The target was very short patch repair endonuclease from Candidatus Peregrinibacteria, possibly a single domain of it, and the binder was a 116-residue nanobody.

Target sequence: MADIFSKRRRSEIMSNIKGKLTGLEQIGWEILKEAGFTFRKHPKGIFGKPDAANKSKKIAVFFDSEFWHGYKWKIRKGNIKSNQVFWVAKIERNIARDKAVNVRLRSEGWTVIRLWEHQLAARKKIKTIKALKGKWKQIL

Starting nanobody: QLQLVESGGGLVQAGGSMRLSCAASGSVTNYVVGWHRQAPGKQRELVAAIYKSETSNQDSVKGRFTISRDNTKNTVYLQMNSLKVEDTAVYYCARSGGPQYWRFYWGQGTQVTVSS

Structure prediction before any mutation:
Amino acid sequence: MADIFSKRRRSEIMSNIKGKLTGLEQIGWEILKEAGFTFRKHPKGIFGKPDAANKSKKIAVFFDSEFWHGYKWKIRKGNIKSNQVFWVAKIERNIARDKAVNVRLRSEGWTVIRLWEHQLAARKKIKTIKALKGKWKQIL
Amino acid sequence: QLQLVESGGGLVQAGGSMRLSCAASGSVTNYVVGWHRQAPGKQRELVAAIYKSETSNQDSVKGRFTISRDNTKNTVYLQMNSLKVEDTAVYYCARSGGPQYWRFYWGQGTQVTVSS
């Protein structure tokens, strides 16, 4: 019986289905692993509660929602309607908190990596892994 | 494609309570999930959001509405208490991480009608 899908094509189909069902955090961890990072998930005792970290190499990684953390905020803030003022203030506080976390961690010798939702998307995955491999080499 | 299905809407008297559910066909973990509403003649507005362990409510519903999540069921809830006539709207569930950045996946909406 002939298989109308190649082995590679079938792998791609199953990978795409799996990618749709997997949470953003799990995608982020898979990307870090493929980039060669060694890390712990949800490590305790690190300021800012990073999503992943390596304590001995002092690397902290955050997977940031673009809405919650204000990706391209200058552009997006300009689209805010008057009944959304509360959410503008909330996002601006989140941005300020992220900056403070970055400053404190870096002052304590940490390398801070923030990965946006779009960098974790399937179409950007290879580019993101390549950039992280370069970053990892700089840290070693 | 991720699908979101809202349920639990209907008719309720002012002062009453209602719980909306948003069932997702995929993960809601580490994405922003929000409940939005659109009253007749008004713009759609975000009323509550959940992200990781953090929740936030717009001032007009603070103390009355509670957003929560059950990760084992990929479901997000909106518990609405002390309902007012002005809460009448179509309520939509939305999750971040849409096909393009800056976009959300949206459900079809569920009607909530609060009568005096």
């Amino acid at each position: 019986m002939a298989d109308i899908f190649s082995k590679r094509r079938r792998s791609e189909i199953m990978s795409n289905i799996k990618g749709k069902l997997t949470g953003l955090e799990q995608i982020g961890w898979e990307i870090l692993k493929e980039a060669g990072f060694t890390f712990r998930k949800h490590p305790k005792g690190i300021f800012g509660k990073p999503d992943a970290a390596n304590k001995s190499k002092k690397i902290a990684v955050f997977f940031d929602s673009e809405f919650w953390h204000g990706y391209k905020w200058k552009i997006r803030k300009g689209n805010i309607k008057s009944n959304q003022v509360f959410w503008v203030a909330k996002i601006e506080r989140n941005i300020a908190r992220d900056k403070a976390v970055n400053v404190r961690l870096r002052s304590e010798g940490w390398t801070v990596i923030r990965l946006w939702e779009h960098q974790l998307a399937a179409r950007k995955k290879i580019k993101t892994i390549k950039a992280l491999k370069g970053k990892w080499k700089q840290i070693l | 494609q991720l699908q979101l299905v809202e349920s639990g809407g209907g008719l309720v008297q002012a002062g009453g309570s209602m719980r909306l559910s948003c069932a997702a066909s995929g993960s809601v973990t580490n994405y922003v999930v929000g409940w939005h509403r659109q009253a007749p003649g008004k713009q759609r507005e975000l009323v509550a959001a959940i992200y990781k362990s953090e929740t936030s409510n717009q001032d007009s519903v603070k103390g009355r509405f509670t957003i929560s999540r059950d990760n084992t069921k990929n479901t997000v809830y909106l518990q609405m208490n002390s309902l007012k006539v002005e809460d009448t709207a179509v309520y939509y569930c939305a999750r971040s991480g849409g096909p393009q950045y800056w976009r959300f996946y949206w459900g079809q909406g569920t009607q909530v009608t609060v009568s005096s």

The target site combined an aromatic patch (F67, W68, F86, W87) with charged residues (D51, R76, K90, R97, E117) and a stretch around L24. Numbering is sequential along each chain and follows no antibody scheme. All structures and binding changes came from computational prediction, not measurement. Each round mutated the best design so far, called the parent.

Round 1 combined N30K in CDR1 with Y51L in CDR2. N30 had touched target E25, while Y51 lay against target S65, W68 and H69 and hydrogen-bonded to the F63 and S65 backbone. Relative to the parent, predicted binding deteriorated sharply. No reliable pose emerged. Leucine cannot make tyrosine's side-chain hydrogen bonds, a plausible cost, though neither mutation was isolated.

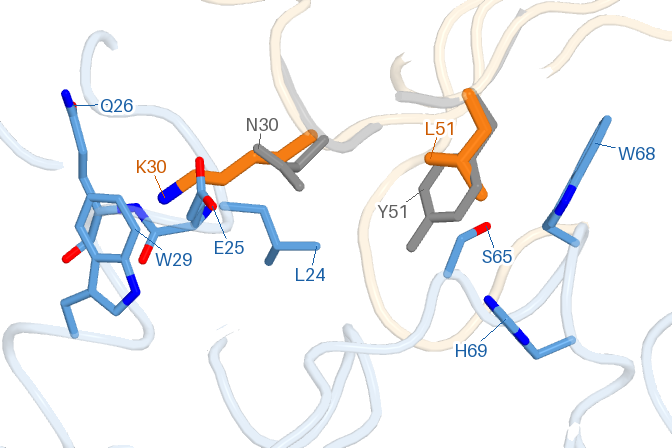
Y51L and N30K on the parent's pose near target E25, S65, W68 and H69, with old side chains gray, new ones orange and target residues blue. In every panel, a dashed line is a polar contact in that particular model; the text goes by what most predictions agree on, which may be fewer bonds.

Round 2 made W102G and F104V in CDR3, where the two rings had rested on target R76 and F67, respectively. The modelled complex was much weaker. Its geometry was uncertain, but removing two large aromatics probably cost packing or loop support.

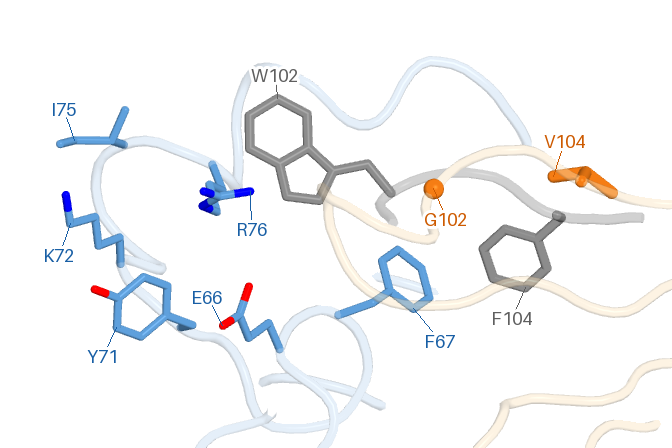
W102G and F104V near target F67 and R76.

Round 3 introduced Y101P, replacing a CDR3 ring that lay against target E66 and Y71. The nanobody's predicted hold loosened greatly. It could not be placed reliably; proline may have constrained the loop unfavorably.

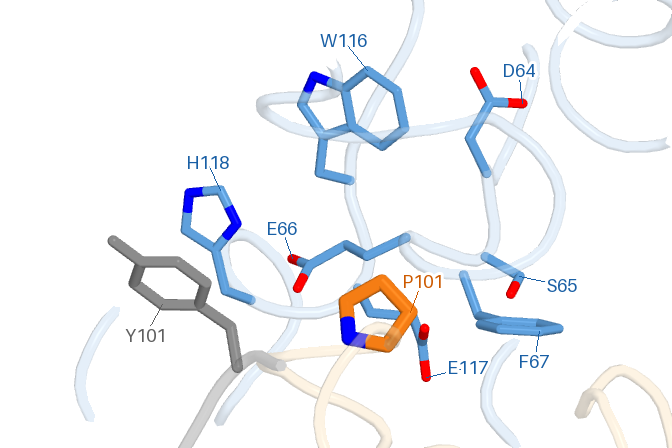
Y101P on the parent's pose, near target E66 and F67.

Round 4 paired K52V in CDR2 with Y101Q. K52 had formed a salt bridge with target D51, and Y101 had met target E66 and Y71. The computed outcome for engagement was a large loss. New contacts could not be assigned. Valine cannot pair with aspartate's charge, but either mutation could have been responsible.

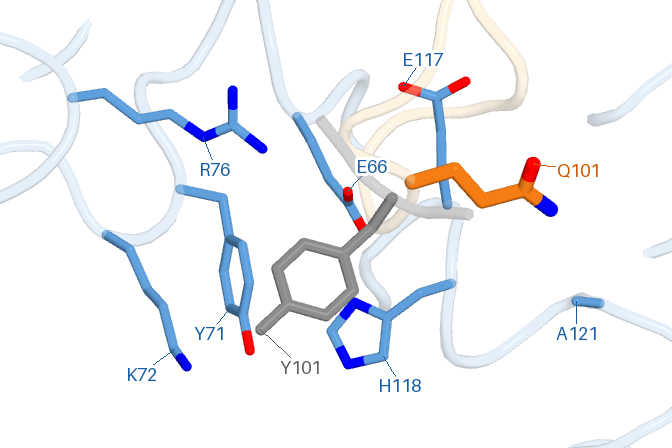
Y101Q on the parent's pose, near target E66 and Y71.

Round 5 tried Q58W and Y101R. Q58, in CDR2, had touched target F86, while Y101 adjoined target E66 and Y71. In predicted binding, this was a long step backward. No dependable structure showed whether the added bulk or the added charge mattered more.

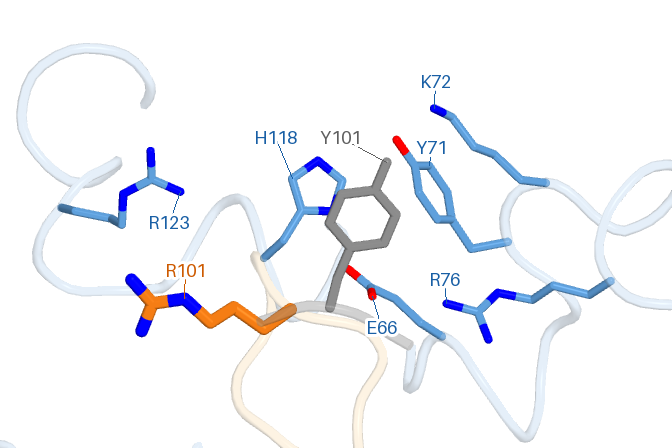
Y101R on the parent's pose, near target E66, Y71 and R76.

Round 6 made Y31V and V32Y in CDR1. Y31 had covered target G23 and L24, and V32 had touched target F67 and W68. Predicted binding deteriorated. V31 kept only L24, while Y32 retained both partners. Tyrosine may have fitted the aromatic patch less well than compact valine, although the contacts did not establish this.

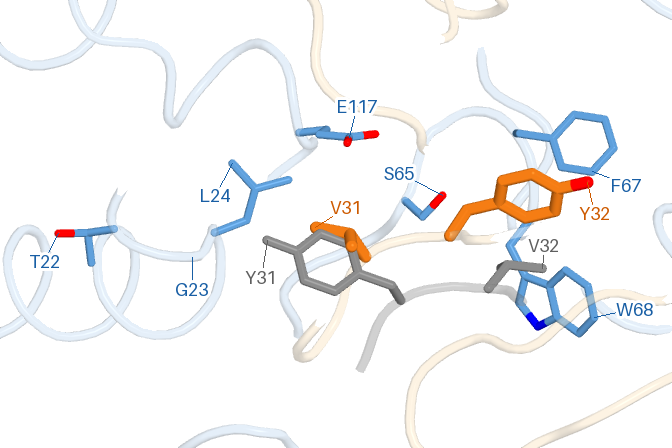
V32Y and Y31V near target L24, F67 and W68.

Round 7 introduced F104R, replacing the ring beside target F67. The complex was predicted to be far weaker. No trustworthy pose resulted, and a flexible, charged side chain was probably a poor substitute for phenylalanine's nonpolar face.

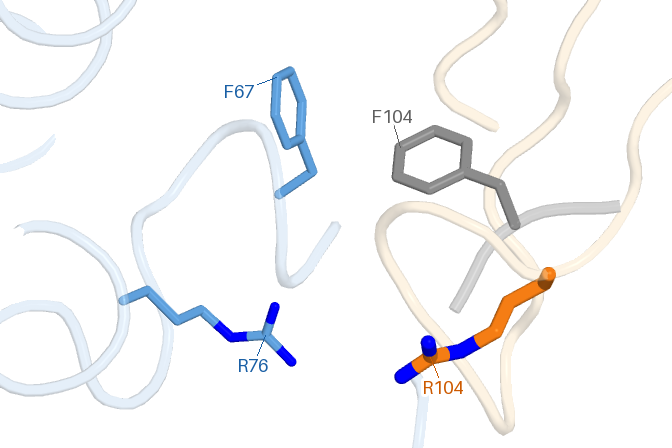
F104R on the parent's pose, near target F67 and R76.

Round 8 combined Y31V with W102Y. Y31 had contacted target G23 and L24, and W102 had leaned on target R76. The modelled hold loosened severely. The arrangement was uncertain, and the pair alone could not distinguish the effects of the two mutations.

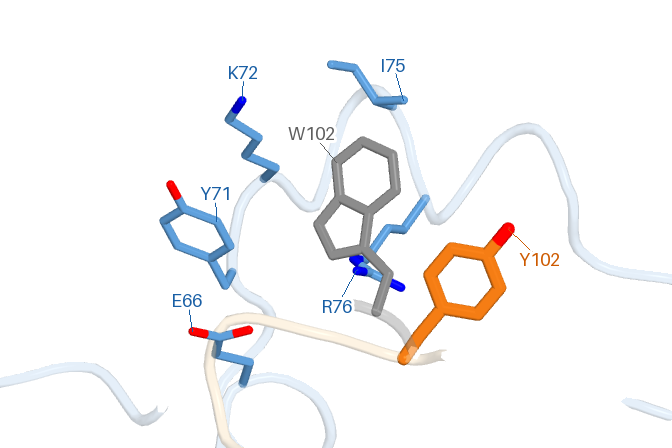
W102Y on the parent's pose, near target Y71 and R76.

Round 9 made W102D, again replacing the tryptophan against target R76. The expected outcome for engagement was a heavy loss. No credible pose supported a salt bridge to that arginine, suggesting that an opposite charge could not replace the broad ring.

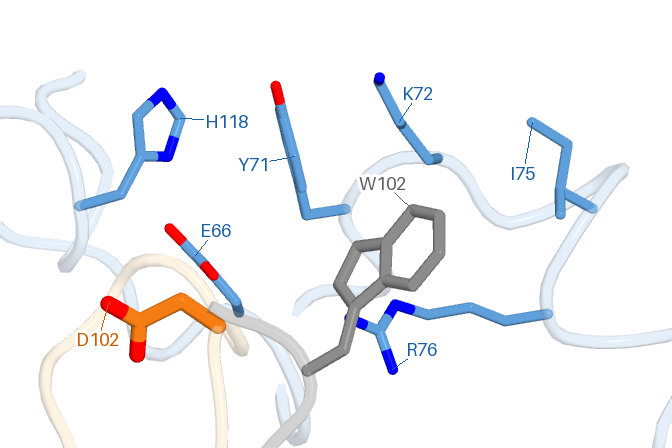
W102D on the parent's pose, near target E66 and R76.

Round 10 paired N30K with Y31M, changing the residues against target E25 and against G23 and L24, respectively. In computed binding, this was a step backward from the parent. The pose shifted: K30 touched target L24, E25 and F63 and formed a salt bridge with D51, while binder W106 reached target M1. M31 had no consistent partner. The added contacts did not explain the decline.

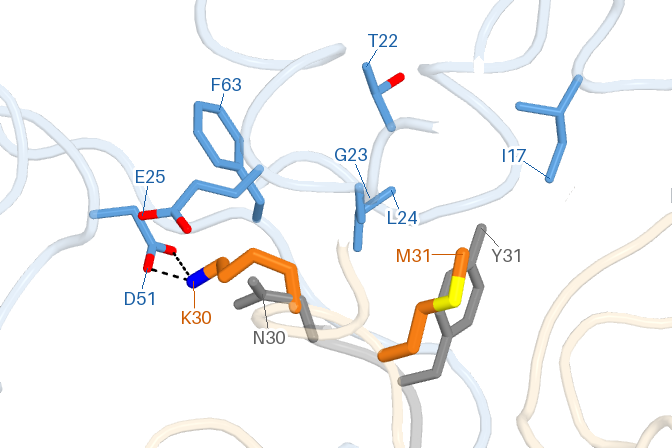
N30K and Y31M near target L24, E25, D51 and F63.

Round 11 tested W102Y alone, at the contact with target R76. Predicted binding deteriorated steeply. With no reliable pose the cause remained open, but this mutation was enough to account for round 8. Tryptophan's size or shape seemed to matter beyond simply being aromatic.

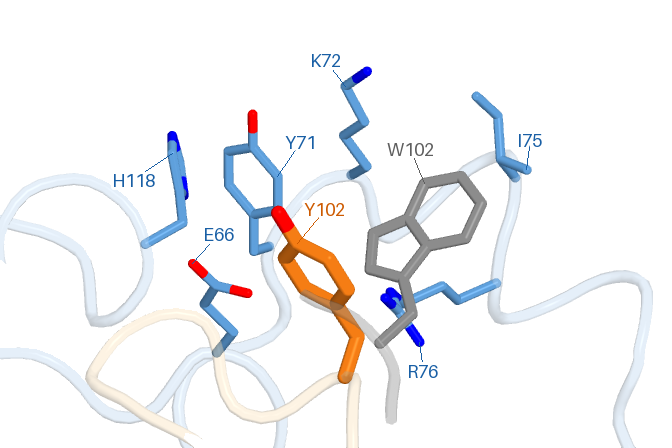
W102Y on the parent's pose, near target I75, R76 and H118.

Round 12 introduced Y31S, removing the ring over target G23 and L24. The modelled complex was tighter, and this variant became the parent. S31 only grazed L24. Elsewhere, binder L46 gained a backbone hydrogen bond to target S82, and binder S56 and Q58 reached target K90 and W87, respectively. Binder Y101, W102 and F104 lost their respective contacts with Y71, R76 and F67. A small polar residue may have let the nanobody settle more favorably near W87. Those lost contacts also suggested that positions 102 and 104 had mattered for more than their immediate partners.

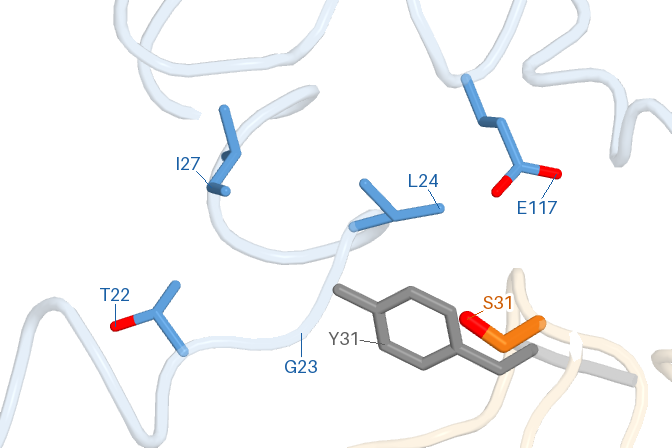
Y31S near target G23 and L24.

Round 13 added S56R and Q100L to the Y31S parent. S56, in CDR2, had sat against target W87 and K90, while Q100, in CDR3, brushed target N79 and K81. The predicted hold loosened greatly. No dependable placement emerged. Arginine might have crowded W87 or repelled K90, although Q100L could also have contributed.

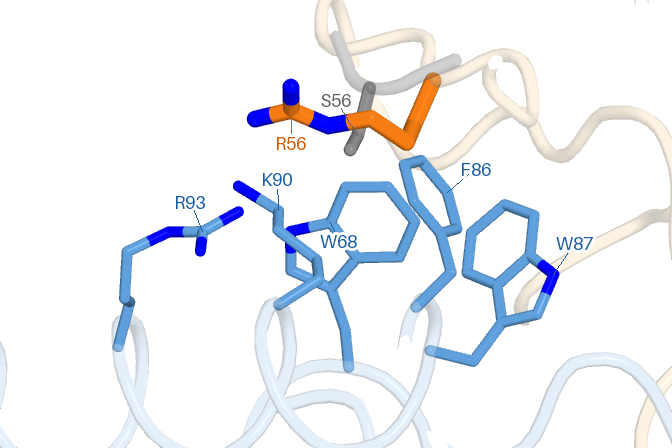
S56R near target W87, K90 and R93.

Round 14 combined Q58D with P99S. Q58 had hydrogen-bonded to target N83 and lain against F86 and W87; P99, in CDR3, had touched target R76 and made a backbone hydrogen bond to N79. The computed outcome for engagement was a large loss. In a shifted pose, D58 only skimmed the two rings and S99 had no stable partner. Binder L46 lost its bond to target S82, and Y101 traded target N79 and I80 for R76. New contacts from binder S56 to F86 and G98 to E117 apparently did not compensate. A charge beside the aromatic patch and a more flexible CDR3 were both plausible costs.

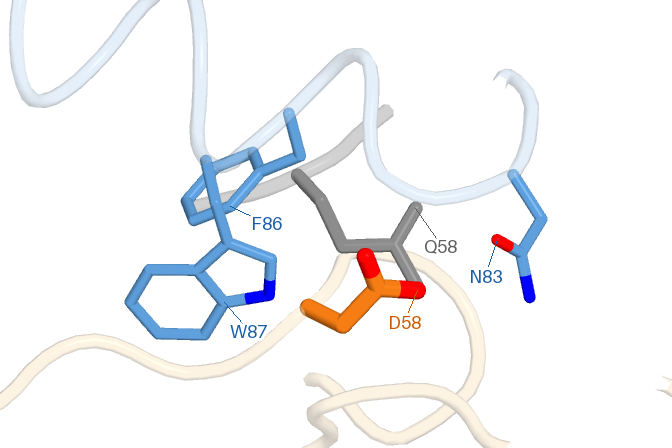
Q58D near target N83, F86 and W87.

Round 15 made P99H, replacing the proline that met target R76 and N79. In predicted binding, this was a major step backward. The new contacts were uncertain. As with serine in round 14, losing proline's backbone restraint may have unsettled the loop.

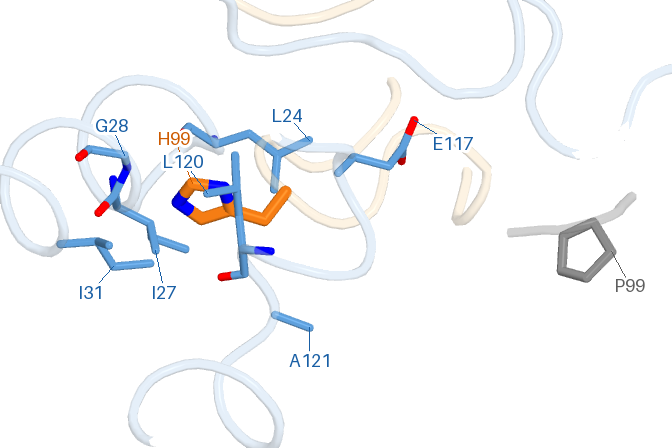
P99H on the parent's pose, near target L24, E117 and L120.

Round 16 paired N30L with Y101T. In the parent, N30 touched target L24, E25 and F63, and Y101 touched target F67, N79 and I80. Predicted binding improved, and both mutations were kept. The pose shifted, with L30 retaining the same partners and T101 making a backbone hydrogen bond to target R76. Binder V32 gained target W87. Binder L46 settled against target N83 and F86, giving up F67 and its backbone bonds to S82 and W87. Leucine plausibly suited the nonpolar L24 and F63, and threonine may have eased repositioning of CDR3, but their contributions were not separated.

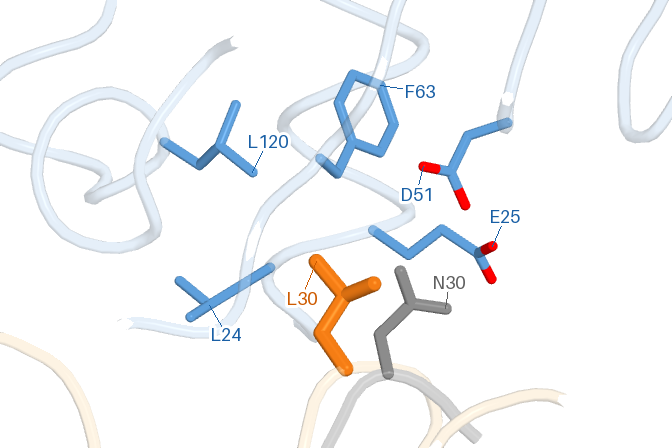
N30L near target L24, E25 and F63.

The best design overall carried N30L, Y31S and Y101T. It was predicted to bind far better than the start, with a confidently modelled interface.

Final nanobody: QLQLVESGGGLVQAGGSMRLSCAASGSVTLSVVGWHRQAPGKQRELVAAIYKSETSNQDSVKGRFTISRDNTKNTVYLQMNSLKVEDTAVYYCARSGGPQTWRFYWGQGTQVTVSS

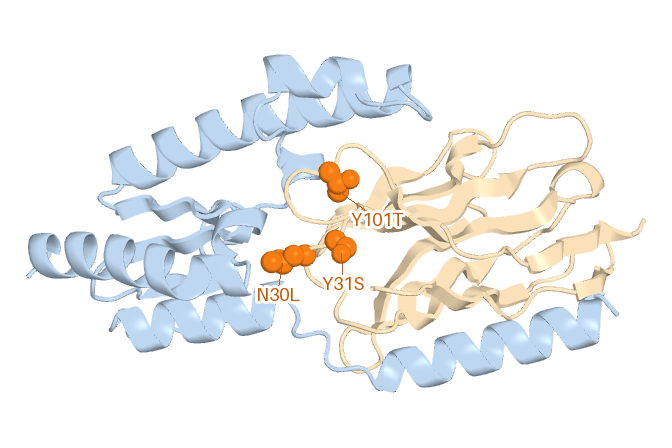
The final complex, with the target pale blue, the nanobody pale orange and the side chains of N30L, Y31S and Y101T as orange spheres.

Taken together, the predictions favored nonpolar cover for the target's aromatic patch, supplied by binder V32, L46, A49 and F104. Polar anchors accompanied it: binder Y51 hydrogen-bonded to the target backbone at F63 and S65, K52 paired with target D51, and E54 with target K90 and R97. Of these binder positions, only 104 was mutated alone.

They also favored a small serine at 31 and, as a pair, leucine at 30 with threonine at 101, while retaining proline at 99 and tryptophan at 102. They argued against histidine at 99, proline at 101, smaller residues at 102 and arginine at 104. Less certainly, since the evidence came from paired mutations, they disfavored replacing Y51 or K52, enlarging V32, and adding bulk or charge at 56 and 58 beside target F86 and W87.